Mutation notes on a 94-residue minibinder for a BadM/Rrf2 family transcriptional regulator

The target is a BadM/Rrf2 family transcriptional regulator from Gammaproteobacteria, and the sequence may be one domain of it: MQLTKHTDFAFRTLIYLSMMQEELTTIQKITDSFGISKTHAMKIVNTLANKGWVQSIRGRNGGIKLGCDPREIKLDEVVILMENTLDPVNCDQPPCLIAGACVLKSELLTAQQAYLDHLATLSLADLANKRTQQRINNIPIAQEPMS
The starting minibinder: MTFEEFLEELKEEIKEEARELVYSGEEVDEIIDEMKEELAEEIKEAIEEGLDSDNEIVELYKDADASDLFEDEVHWFVLDIFEEVEREYEEENQ

Co-folded model of the target and the binder:
């Protein structure tokens, strides 16, 4: 099972912001670091901001930063927020002949729950380490390149 | 015409195009990037020809140190229209 690009970028954005120590940054800096379109990044930032995990300030003094304590952001909640569906199969469309007795669906739901249960034991704070912090601190600050 | 009337006309044009794209199911992110570049030039041109306002977009354009923020605000303007259209589509197709 592979996470969508939306969920992958959402995790990367949250990790990046958690290490900025409440300092505002720009969507441009994040998109440069991860190689996604600015529109795509803005959509993901909106989703995270509506959840309260990111604070996005538009206009003259704009920027983004983490919107809450990283210990409050559980990793299963990030997956649930960013994925449109977690159902492993759709037995209703089209209708499945054995829907009421389908062992495959039951086993896939059990496996999915185990995956989410593991992520629920982790928060964004658990993803921070010194090597990641050092890489974040070494990202060039491009807000002043006037050349 | 006023800047607000100018912007409303552009909003309706963008909204019409957004409906065609969203309802067709096309990927829109790169199109939004392109539309933002075109819209930014149209707005700059209108302001330079004398349309004025206390609208934040105009204030950002006039501030020489705020050019990146101007570009971002125009980008949000286009994206907000597409998100509105996407919500309309989802409500009609529940």
């Amino acid at each position: 099972m592979q996470l969508t690009k939306h969920t992958d970028f959402a995790f990367r954005t949250l990790i990046y912001l958690s290490m900025m120590q409440e300092e505002l940054t720009t969507i441009q800096k994040i998109t440069d670091s991860f190689g996604i379109s600015k529109t795509h990044a803005m959509k993901i930032v909106n989703t995270l901001a509506n959840k309260g995990w990111v604070q996005s300030i538009r206009g003259r003094n704009g920027g983004i930063k983490l919107g809450c304590d990283p210990r409050e952001i559980k990793l299963d909640e990030v997956v649930i927020l960013m994925e449109n569906t977690l159902d492993p199969v759709n037995c209703d469309q089209p209708p499945c002949l054995i829907a009421g007795a389908c062992v495959l669906k039951s086993e896939l739901l059990t496996a999915q729950q185990a995956y989410l249960d593991h992520l629920a034991t982790l928060s964004l704070a658990d993803l921070a380490n010194k090597r990641t912090q050092q890489r974040i601190n070494n990202i060039p600050i491009a807000q002043e390149p006037m050349s | 015409m006023t800047f607000e009337e100018f912007l409303e006309e552009l909003k309706e044009e963008i909204k019409e195009e957004a409906r065609e794209l969203v309802y067709s199911g096309e990927e829109v992110d790169e199109i939004i990037d392109e539309m933002k570049e075109e819209l930014a030039e149209e707005i700059k041109e209108a302001i330079e020809e004398g349309l004025d306002s206390d609208n934040e977009i105009v204030e950002l354009y006039k501030d020489a140190d705020a050019s990146d923020l101007f570009e971002d605000e125009v980008h949000w303007f286009v994206l907000d229209i597409f998100e509105e259209v996407e919500r309309e589509y989802e409500e009609e197709n529940q």

Every structure and outcome below is a structure prediction model's opinion of the interface; nothing here was measured in a lab.

Candidate 1 carried D65→N and A66→K, both in the loop after the binder's helix 3. In simulations of the complex with the target, it was predicted to bind more favorably than the parent, which here was the starting design. Neither original residue had a steady contact. N65 still had none, but the K66 side chain made an H-bond to the backbone of the target's R60. A salt bridge between the binder's E86 and the target's K43 disappeared. Lysine's longer, polar side chain probably helped by reaching a surface that alanine could not. Both mutations were carried forward.

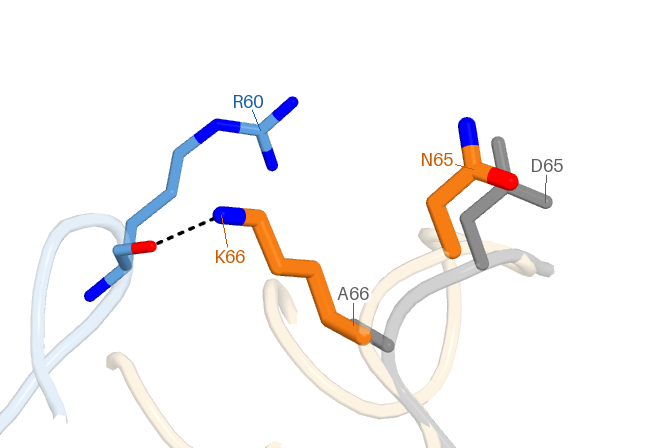
D65→N and A66→K near the target's R60, with the old side chains in gray, the new ones in orange and the target in blue. The close-ups each come from a single predicted structure, whose polar contacts are dashed; only those that persist from model to model count as bonds in the text.

Candidate 2 paired D72→A with L79→Y, both on helix 4. Following these mutations, the binder was predicted to bind the target far more weakly, so the parent stayed. D72 had made a salt bridge with the target's K38 and a side-chain H-bond to the backbone of I27, while L79 had packed against M42 and K43. The model could not settle on a pose for the variant, so there are no new contacts to read. Alanine can't replace an acid's charge, which may be part of the story, but the two changes can't be separated.

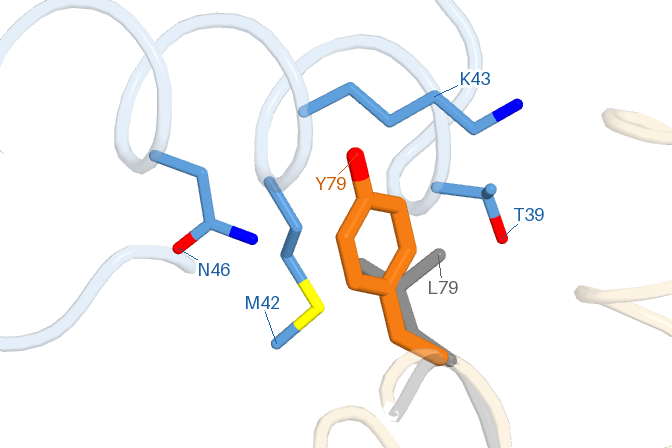
L79→Y beside the target's T39, M42, K43 and N46.

Candidate 3 had E73→V and D80→N, again on helix 4. The predicted effect on binding was strongly unfavorable, and the parent was kept. E73 had only grazed the target's R58 and G59, whereas D80 had held a salt bridge with R58. No trustworthy pose came back for the variant. Both mutations removed a negative charge near an arginine, a plausible reason for the drop, though the share of each is unknown.

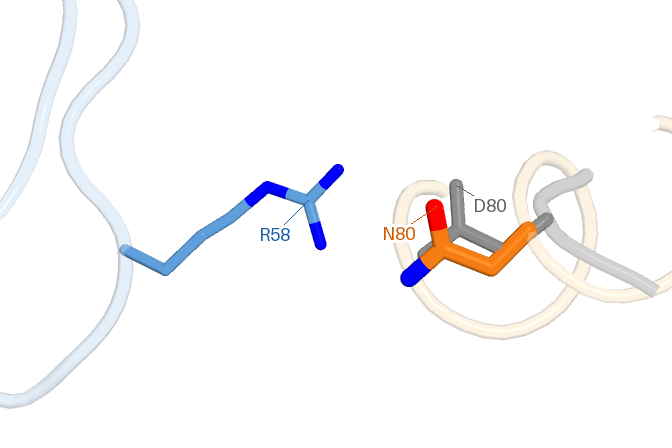
D80→N beside the target's R58.

Candidate 4 put L79→R next to D80→L. With these engineered in, the target was predicted to find the binder a much looser partner, and the parent stood. The starting point was the same L79 packing on M42 and K43 and the same D80 salt bridge with R58. Again the model offered no pose worth interpreting. The likely problem is charge: an arginine was brought toward the target's K43 while the acid facing R58 was lost.

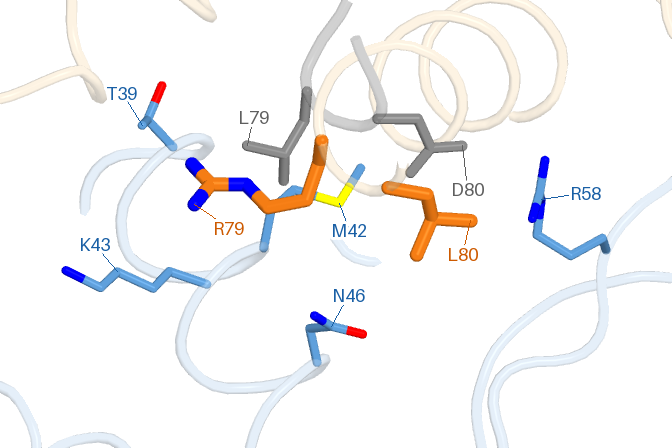
L79→R and D80→L with the target's T39, M42, K43, N46 and R58.

Candidate 5 combined D29→A on helix 2 with D68→L at the start of helix 4. Against the parent, it was predicted to be a much poorer binder, and it was dropped. D29 had packed on the target's T39 and H40, formed a salt bridge with K43 and made an H-bond to T39 through its own backbone. D68 had packed on T26 and Q28. The variant's placement was too uncertain to compare. Losing the acid that paired with K43 is a reasonable suspect, but D68→L may have mattered as much.

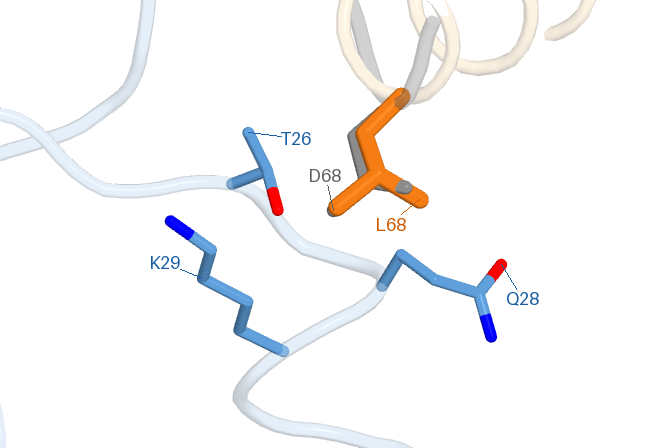
D68→L near the target's T26, Q28 and K29.

Candidate 6 joined D33→S on helix 2 to L79→W on helix 4. In the simulated complex it was predicted to bind far less favorably than the parent, which was retained. This time there was a pose to inspect. W79 touched more of the target than L79 had, packing on T39, M42, K43 and N46. S33, however, kept only a slight contact with T39, where D33 had made H-bonds to both that residue and its backbone. L60 gained packing on R60, E73 gained an H-bond to the backbone of G59, and E83 lost its H-bond to N46. The lost polar contacts may have outweighed the extra packing, but the contacts alone don't account for so large a fall.

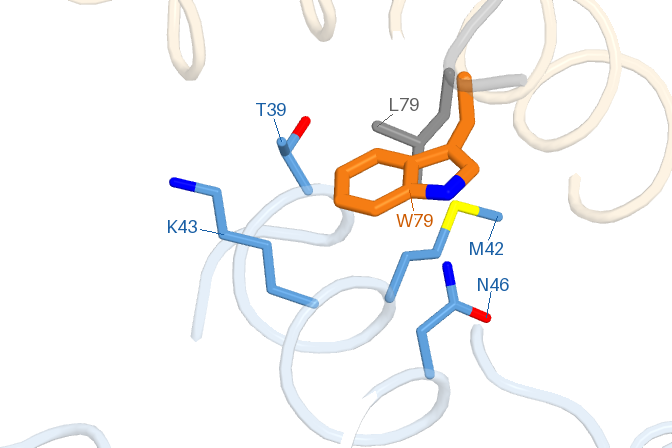
L79→W against the target's T39, M42, K43 and N46.

Candidate 7 tested D72→N and E73→S, neighbors on helix 4. Following these changes, the binder was predicted to bind much more weakly, and the parent remained in place. D72 still had its salt bridge with the target's K38 and its H-bond to the backbone of I27 in the parent, and E73 still sat lightly against R58 and G59. The model gave no dependable pose for the variant. Asparagine is close to aspartate in size but carries no charge, so losing the pairing with K38 may have hurt. E73→S removed a second acid, which blurs the reading.

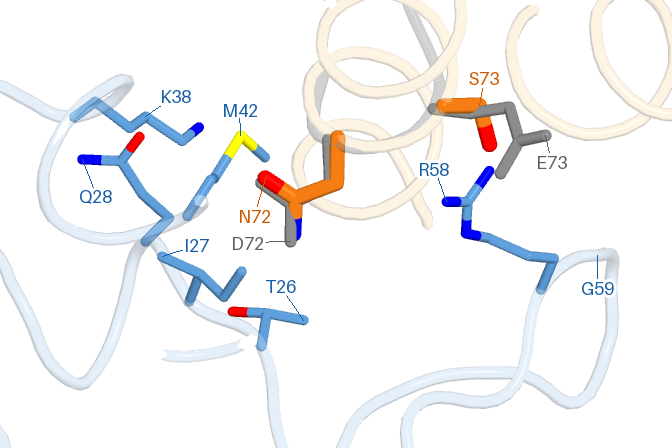
D72→N and E73→S near the target's T26, I27, Q28, K38, M42, R58 and G59.

Candidate 8 shortened two acids, E56→D on helix 3 and E73→D on helix 4. The predicted effect on binding was favorable, and both mutations went into the new parent. E56 had made only light contact with the target's R58, G59 and R60; D56 packed on G59 and R60 and formed a salt bridge with R60. D73 gained a side-chain H-bond to the backbone of G59. Elsewhere, L60 now packed on R60 and W76 on V45. The charge was unchanged at both positions, so the shorter side chains probably just fitted this arginine- and glycine-containing loop better.

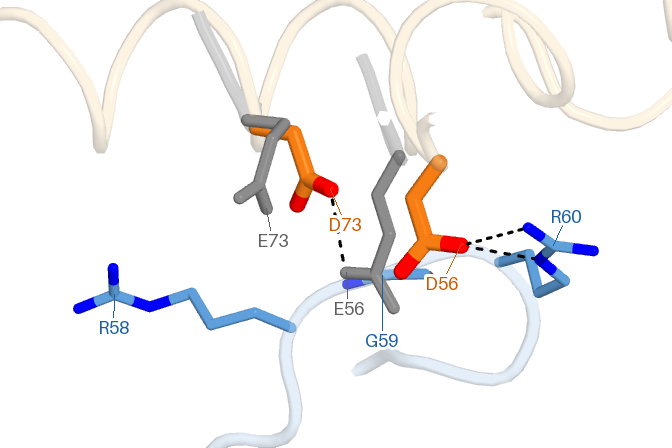
E56→D and E73→D at the target's R58, G59 and R60.

Candidate 9 brought in D56→S and N65→Y. If engineered into the parent, they were predicted to make the binder a far looser partner for the target, so they were not kept. D56 had just acquired its salt bridge with R60 and its packing on G59 and R60, while N65 had no steady contact to lose. The variant's pose was unresolved. Serine has no charge to offer R60, a likely contributor, but the bulky tyrosine in the loop can't be ruled out.

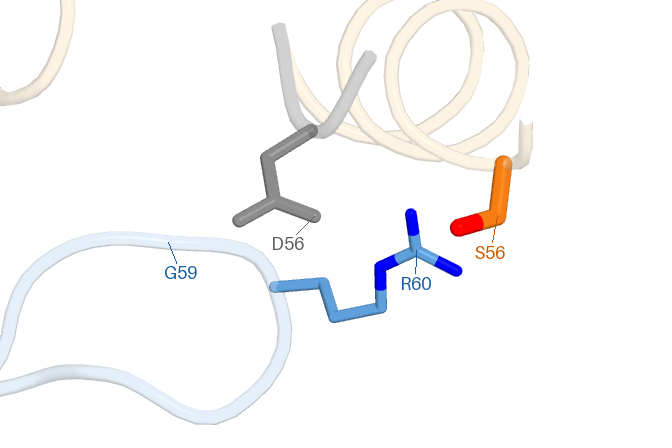
D56→S beside the target's G59 and R60.

Candidate 10 swapped two helix 4 acids for glutamine, D68→Q and D73→Q. Against the parent, it was predicted to be a much poorer binder, and the parent was kept. Yet the visible losses were modest. Q68 still packed on the target's Q28 but no longer on T26, Q73 kept the H-bond to the backbone of G59, and L60 stopped packing on G59. These contacts don't explain a drop of that size. Removing two negative charges close to a basic surface is one possible cause.

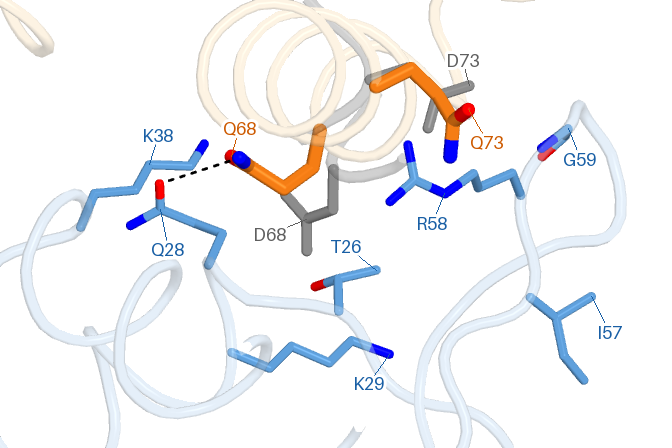
D68→Q and D73→Q near the target's T26, Q28, K29, K38, I57, R58 and G59.

Candidate 11 lengthened two acids, D54→E in the loop before helix 3 and D72→E on helix 4. In simulations it was predicted to bind about as favorably as the parent, which was left as it was. E54 made an H-bond to the target's R60 through its own backbone, where D54 had only brushed that residue. E72 kept the salt bridge with K38 and the H-bonds to the backbone of I27 and Q28, and it also packed on T26 and K38. With the negative charge preserved at both positions, little change is a sensible result.

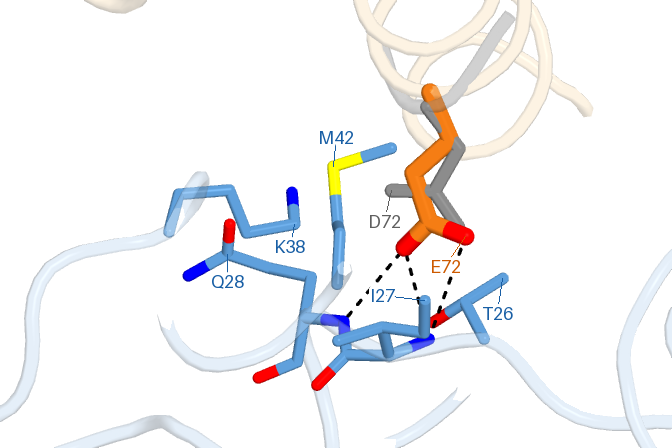
D72→E with the target's T26, I27, Q28, K38 and M42.

Candidate 12 carried E71→S and D73→Y on helix 4. Following these mutations, the binder was predicted to bind far more weakly, and neither was adopted. E71 had been only a light neighbor of the target's Q28 and K38, while D73 had the H-bond to the backbone of G59. No reliable pose emerged. Tyrosine is much bulkier than aspartate and uncharged, so it may not suit this spot, though the loss of E71 could also have contributed.

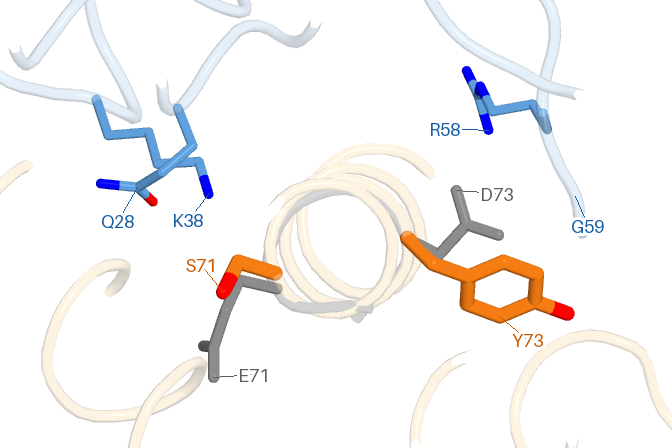
E71→S and D73→Y near the target's Q28, K38, R58 and G59.

Candidate 13 mixed L60→Y on helix 3 with D72→I on helix 4. The predicted effect on binding was strongly unfavorable, and the parent held. L60 had packed on the target's G59 and R60. D72 had packed on I27, paired with K38 and made H-bonds to the backbone of I27 and Q28. The model had no confidence in where the variant sat. Isoleucine can neither pair with a lysine nor form side-chain H-bonds, a likely handicap here, but the part played by L60→Y stays open.

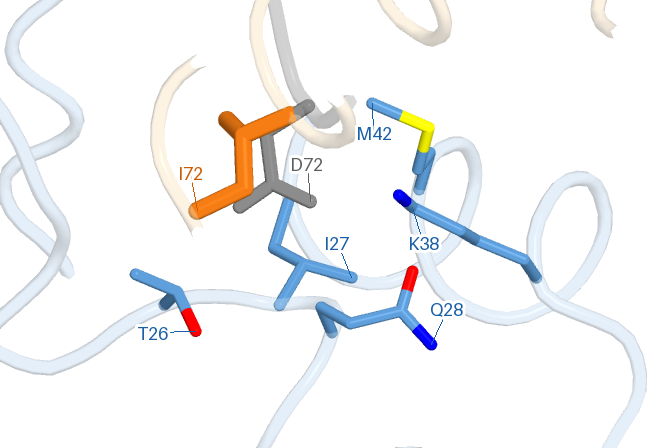
D72→I with the target's T26, I27, Q28, K38 and M42.

Candidate 14 tried V28→A on helix 2 and E59→L on helix 3. With these in place, the target was predicted to find the binder an essentially unchanged partner, so the parent stayed. V28 had barely met the target's K43, and A28 had no steady contact at all. E59 had been packing on R60, and L59 did the same. Since the packing survived, the acid's charge at position 59 was probably not doing much in this parent.

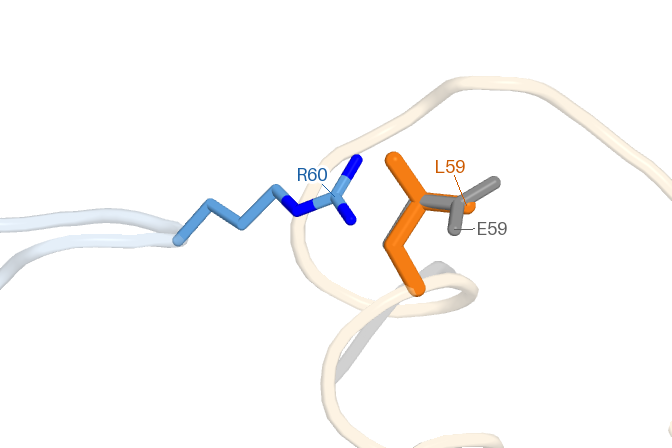
E59→L beside the target's R60.

Candidate 15 had T2→S near the N-terminus and D73→E on helix 4, the latter restoring the starting residue. Against the parent, it was predicted to be a better binder, and both mutations were carried forward. Position 2 had no steady contact before or after. E73 kept the H-bond to the backbone of G59 and added packing on R58 and G59, while L60 lost its packing on G59 and W76 its packing on V45. Glutamate's extra length probably helped it cover R58. In the starting design the same residue had hardly touched this loop, so its value seems to depend on its surroundings.

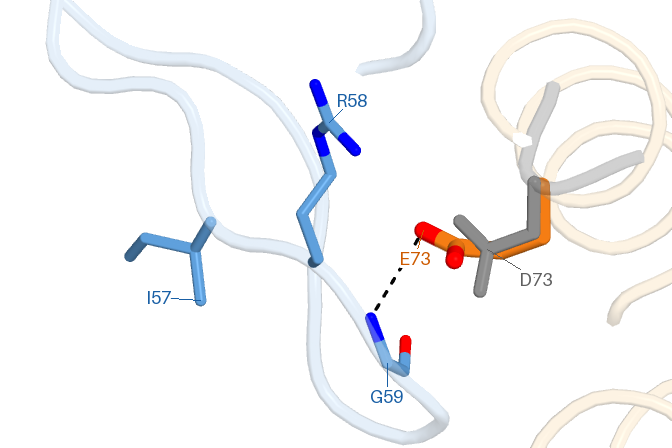
D73→E near the target's I57, R58 and G59.

Candidate 16 combined D56→E, also a return to the starting residue, with H75→G on helix 4. In the simulated complex it was predicted to bind less favorably than the parent, which was kept. E56 lost the salt bridge with R60 and made only light contact with G59 and R60. H75 had packed on the target's K38 and M42 and made an H-bond to T39; G75 barely reached M42. The binder's K36 picked up an H-bond to T39, but the backbone H-bonds from D29 to T39 and from D54 to R60 were lost, as was L60's packing on R60. Glycine has no side chain to fill the histidine's place, so some loss was to be expected.

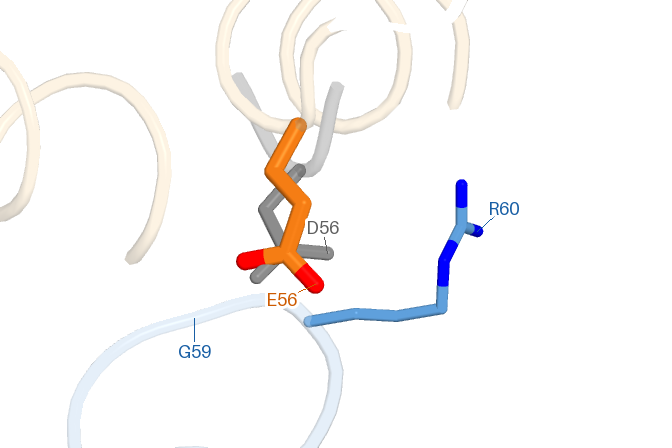
D56→E at the target's G59 and R60.

Candidate 17 carried V28→T and K66→N. Following these mutations, the binder was predicted to bind more weakly, and the parent remained. T28 touched the target's K43 as faintly as V28 had. N66 lost the H-bond that K66 had made to the backbone of R60, and E73 no longer packed on R58. Asparagine is shorter than lysine and probably could not reach, which agrees with the gain seen when K66 first came in.

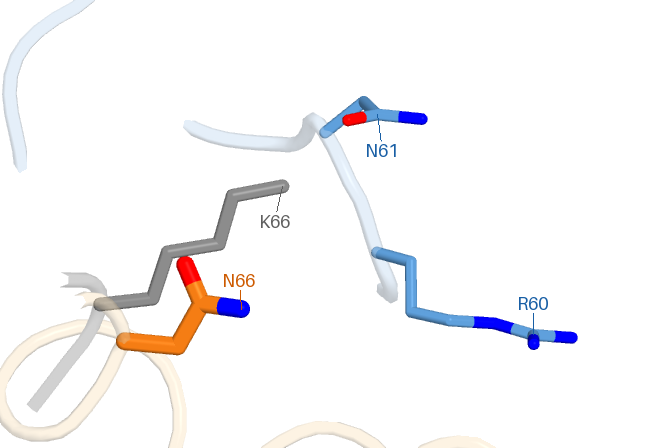
K66→N near the target's R60 and N61.

Candidate 18 paired D56→P on helix 3 with W76→R on helix 4. The predicted effect on binding was strongly unfavorable, and the parent was retained. P56 had no steady contact, so the salt bridge with R60 was gone. W76 had packed on the target's I27, M42, N46 and R58; R76 packed only on M42 and R58, gained an H-bond to S56, and placed its positive charge close to that of R58. D72 gave up its salt bridge with K38 for an H-bond to Q28, and E73 exchanged packing on R58 for a salt bridge with it. D54's backbone H-bond to R60 was also lost. Trading a large aromatic for a charge that repels R58 was probably costly, but the proline may have done damage too.

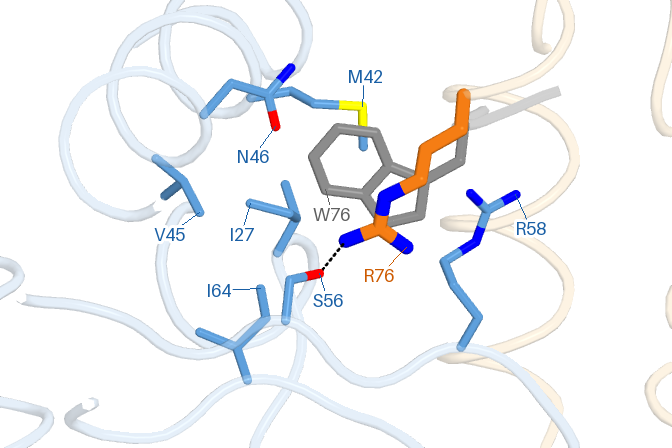
W76→R with the target's I27, M42, V45, N46, S56, R58 and I64.

The best design overall was therefore the parent set by candidate 15. It differs from the start by T2→S, E56→D, D65→N and A66→K, with E73 back to its original identity, and it was predicted to bind far more strongly than the starting design: MSFEEFLEELKEEIKEEARELVYSGEEVDEIIDEMKEELAEEIKEAIEEGLDSDNDIVELYKDANKSDLFEDEVHWFVLDIFEEVEREYEEENQ

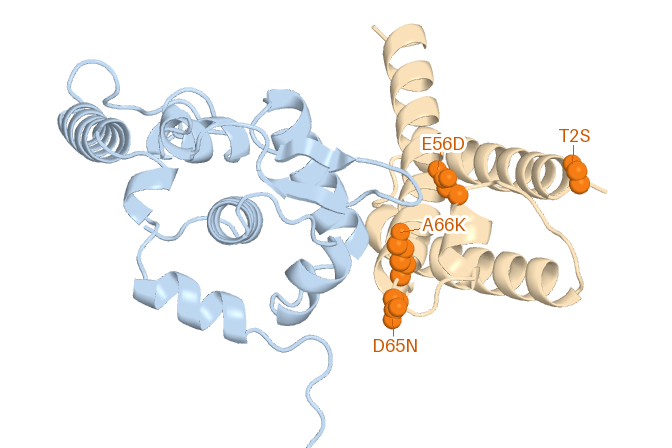
The whole final complex, with the target in pale blue, the binder in pale orange and the side chains that differ from the start as orange spheres.

What does this target want from a binder? The predictions favor acids facing its basic residues. On helix 4, D72 sits by K38 and the backbone of I27 and Q28. Glutamate was predicted to do about as well there, while every variant with alanine, asparagine or isoleucine fell sharply, always alongside a second mutation. D80 faces R58, and both variants that neutralized it did badly. Position 73 suited aspartate or glutamate, with glutamate ahead in the later parent; valine, serine, glutamine and tyrosine all appeared in much weaker candidates. D68, D29 and D33 also look worth keeping, though each was only changed together with another contact residue.

Around the target's R60, the predictions favor aspartate at 56, where glutamate, serine and proline all appeared in weaker designs, and lysine at 66, which can reach the backbone of R60. Position 59 is more forgiving, since leucine packed there as well as glutamate.

The greasier part of the site, around I27 and M42, calls for W76, H75 and L79. Avoid putting arginine at 76 or 79, or stripping 75 down to glycine. A larger aromatic at 79 didn't help in either pairing tried, even when tryptophan made more contacts. That is a useful caution: more contacts did not always mean stronger predicted binding, and because the mutations came in pairs, most of these position-by-position lessons remain probable rather than proven.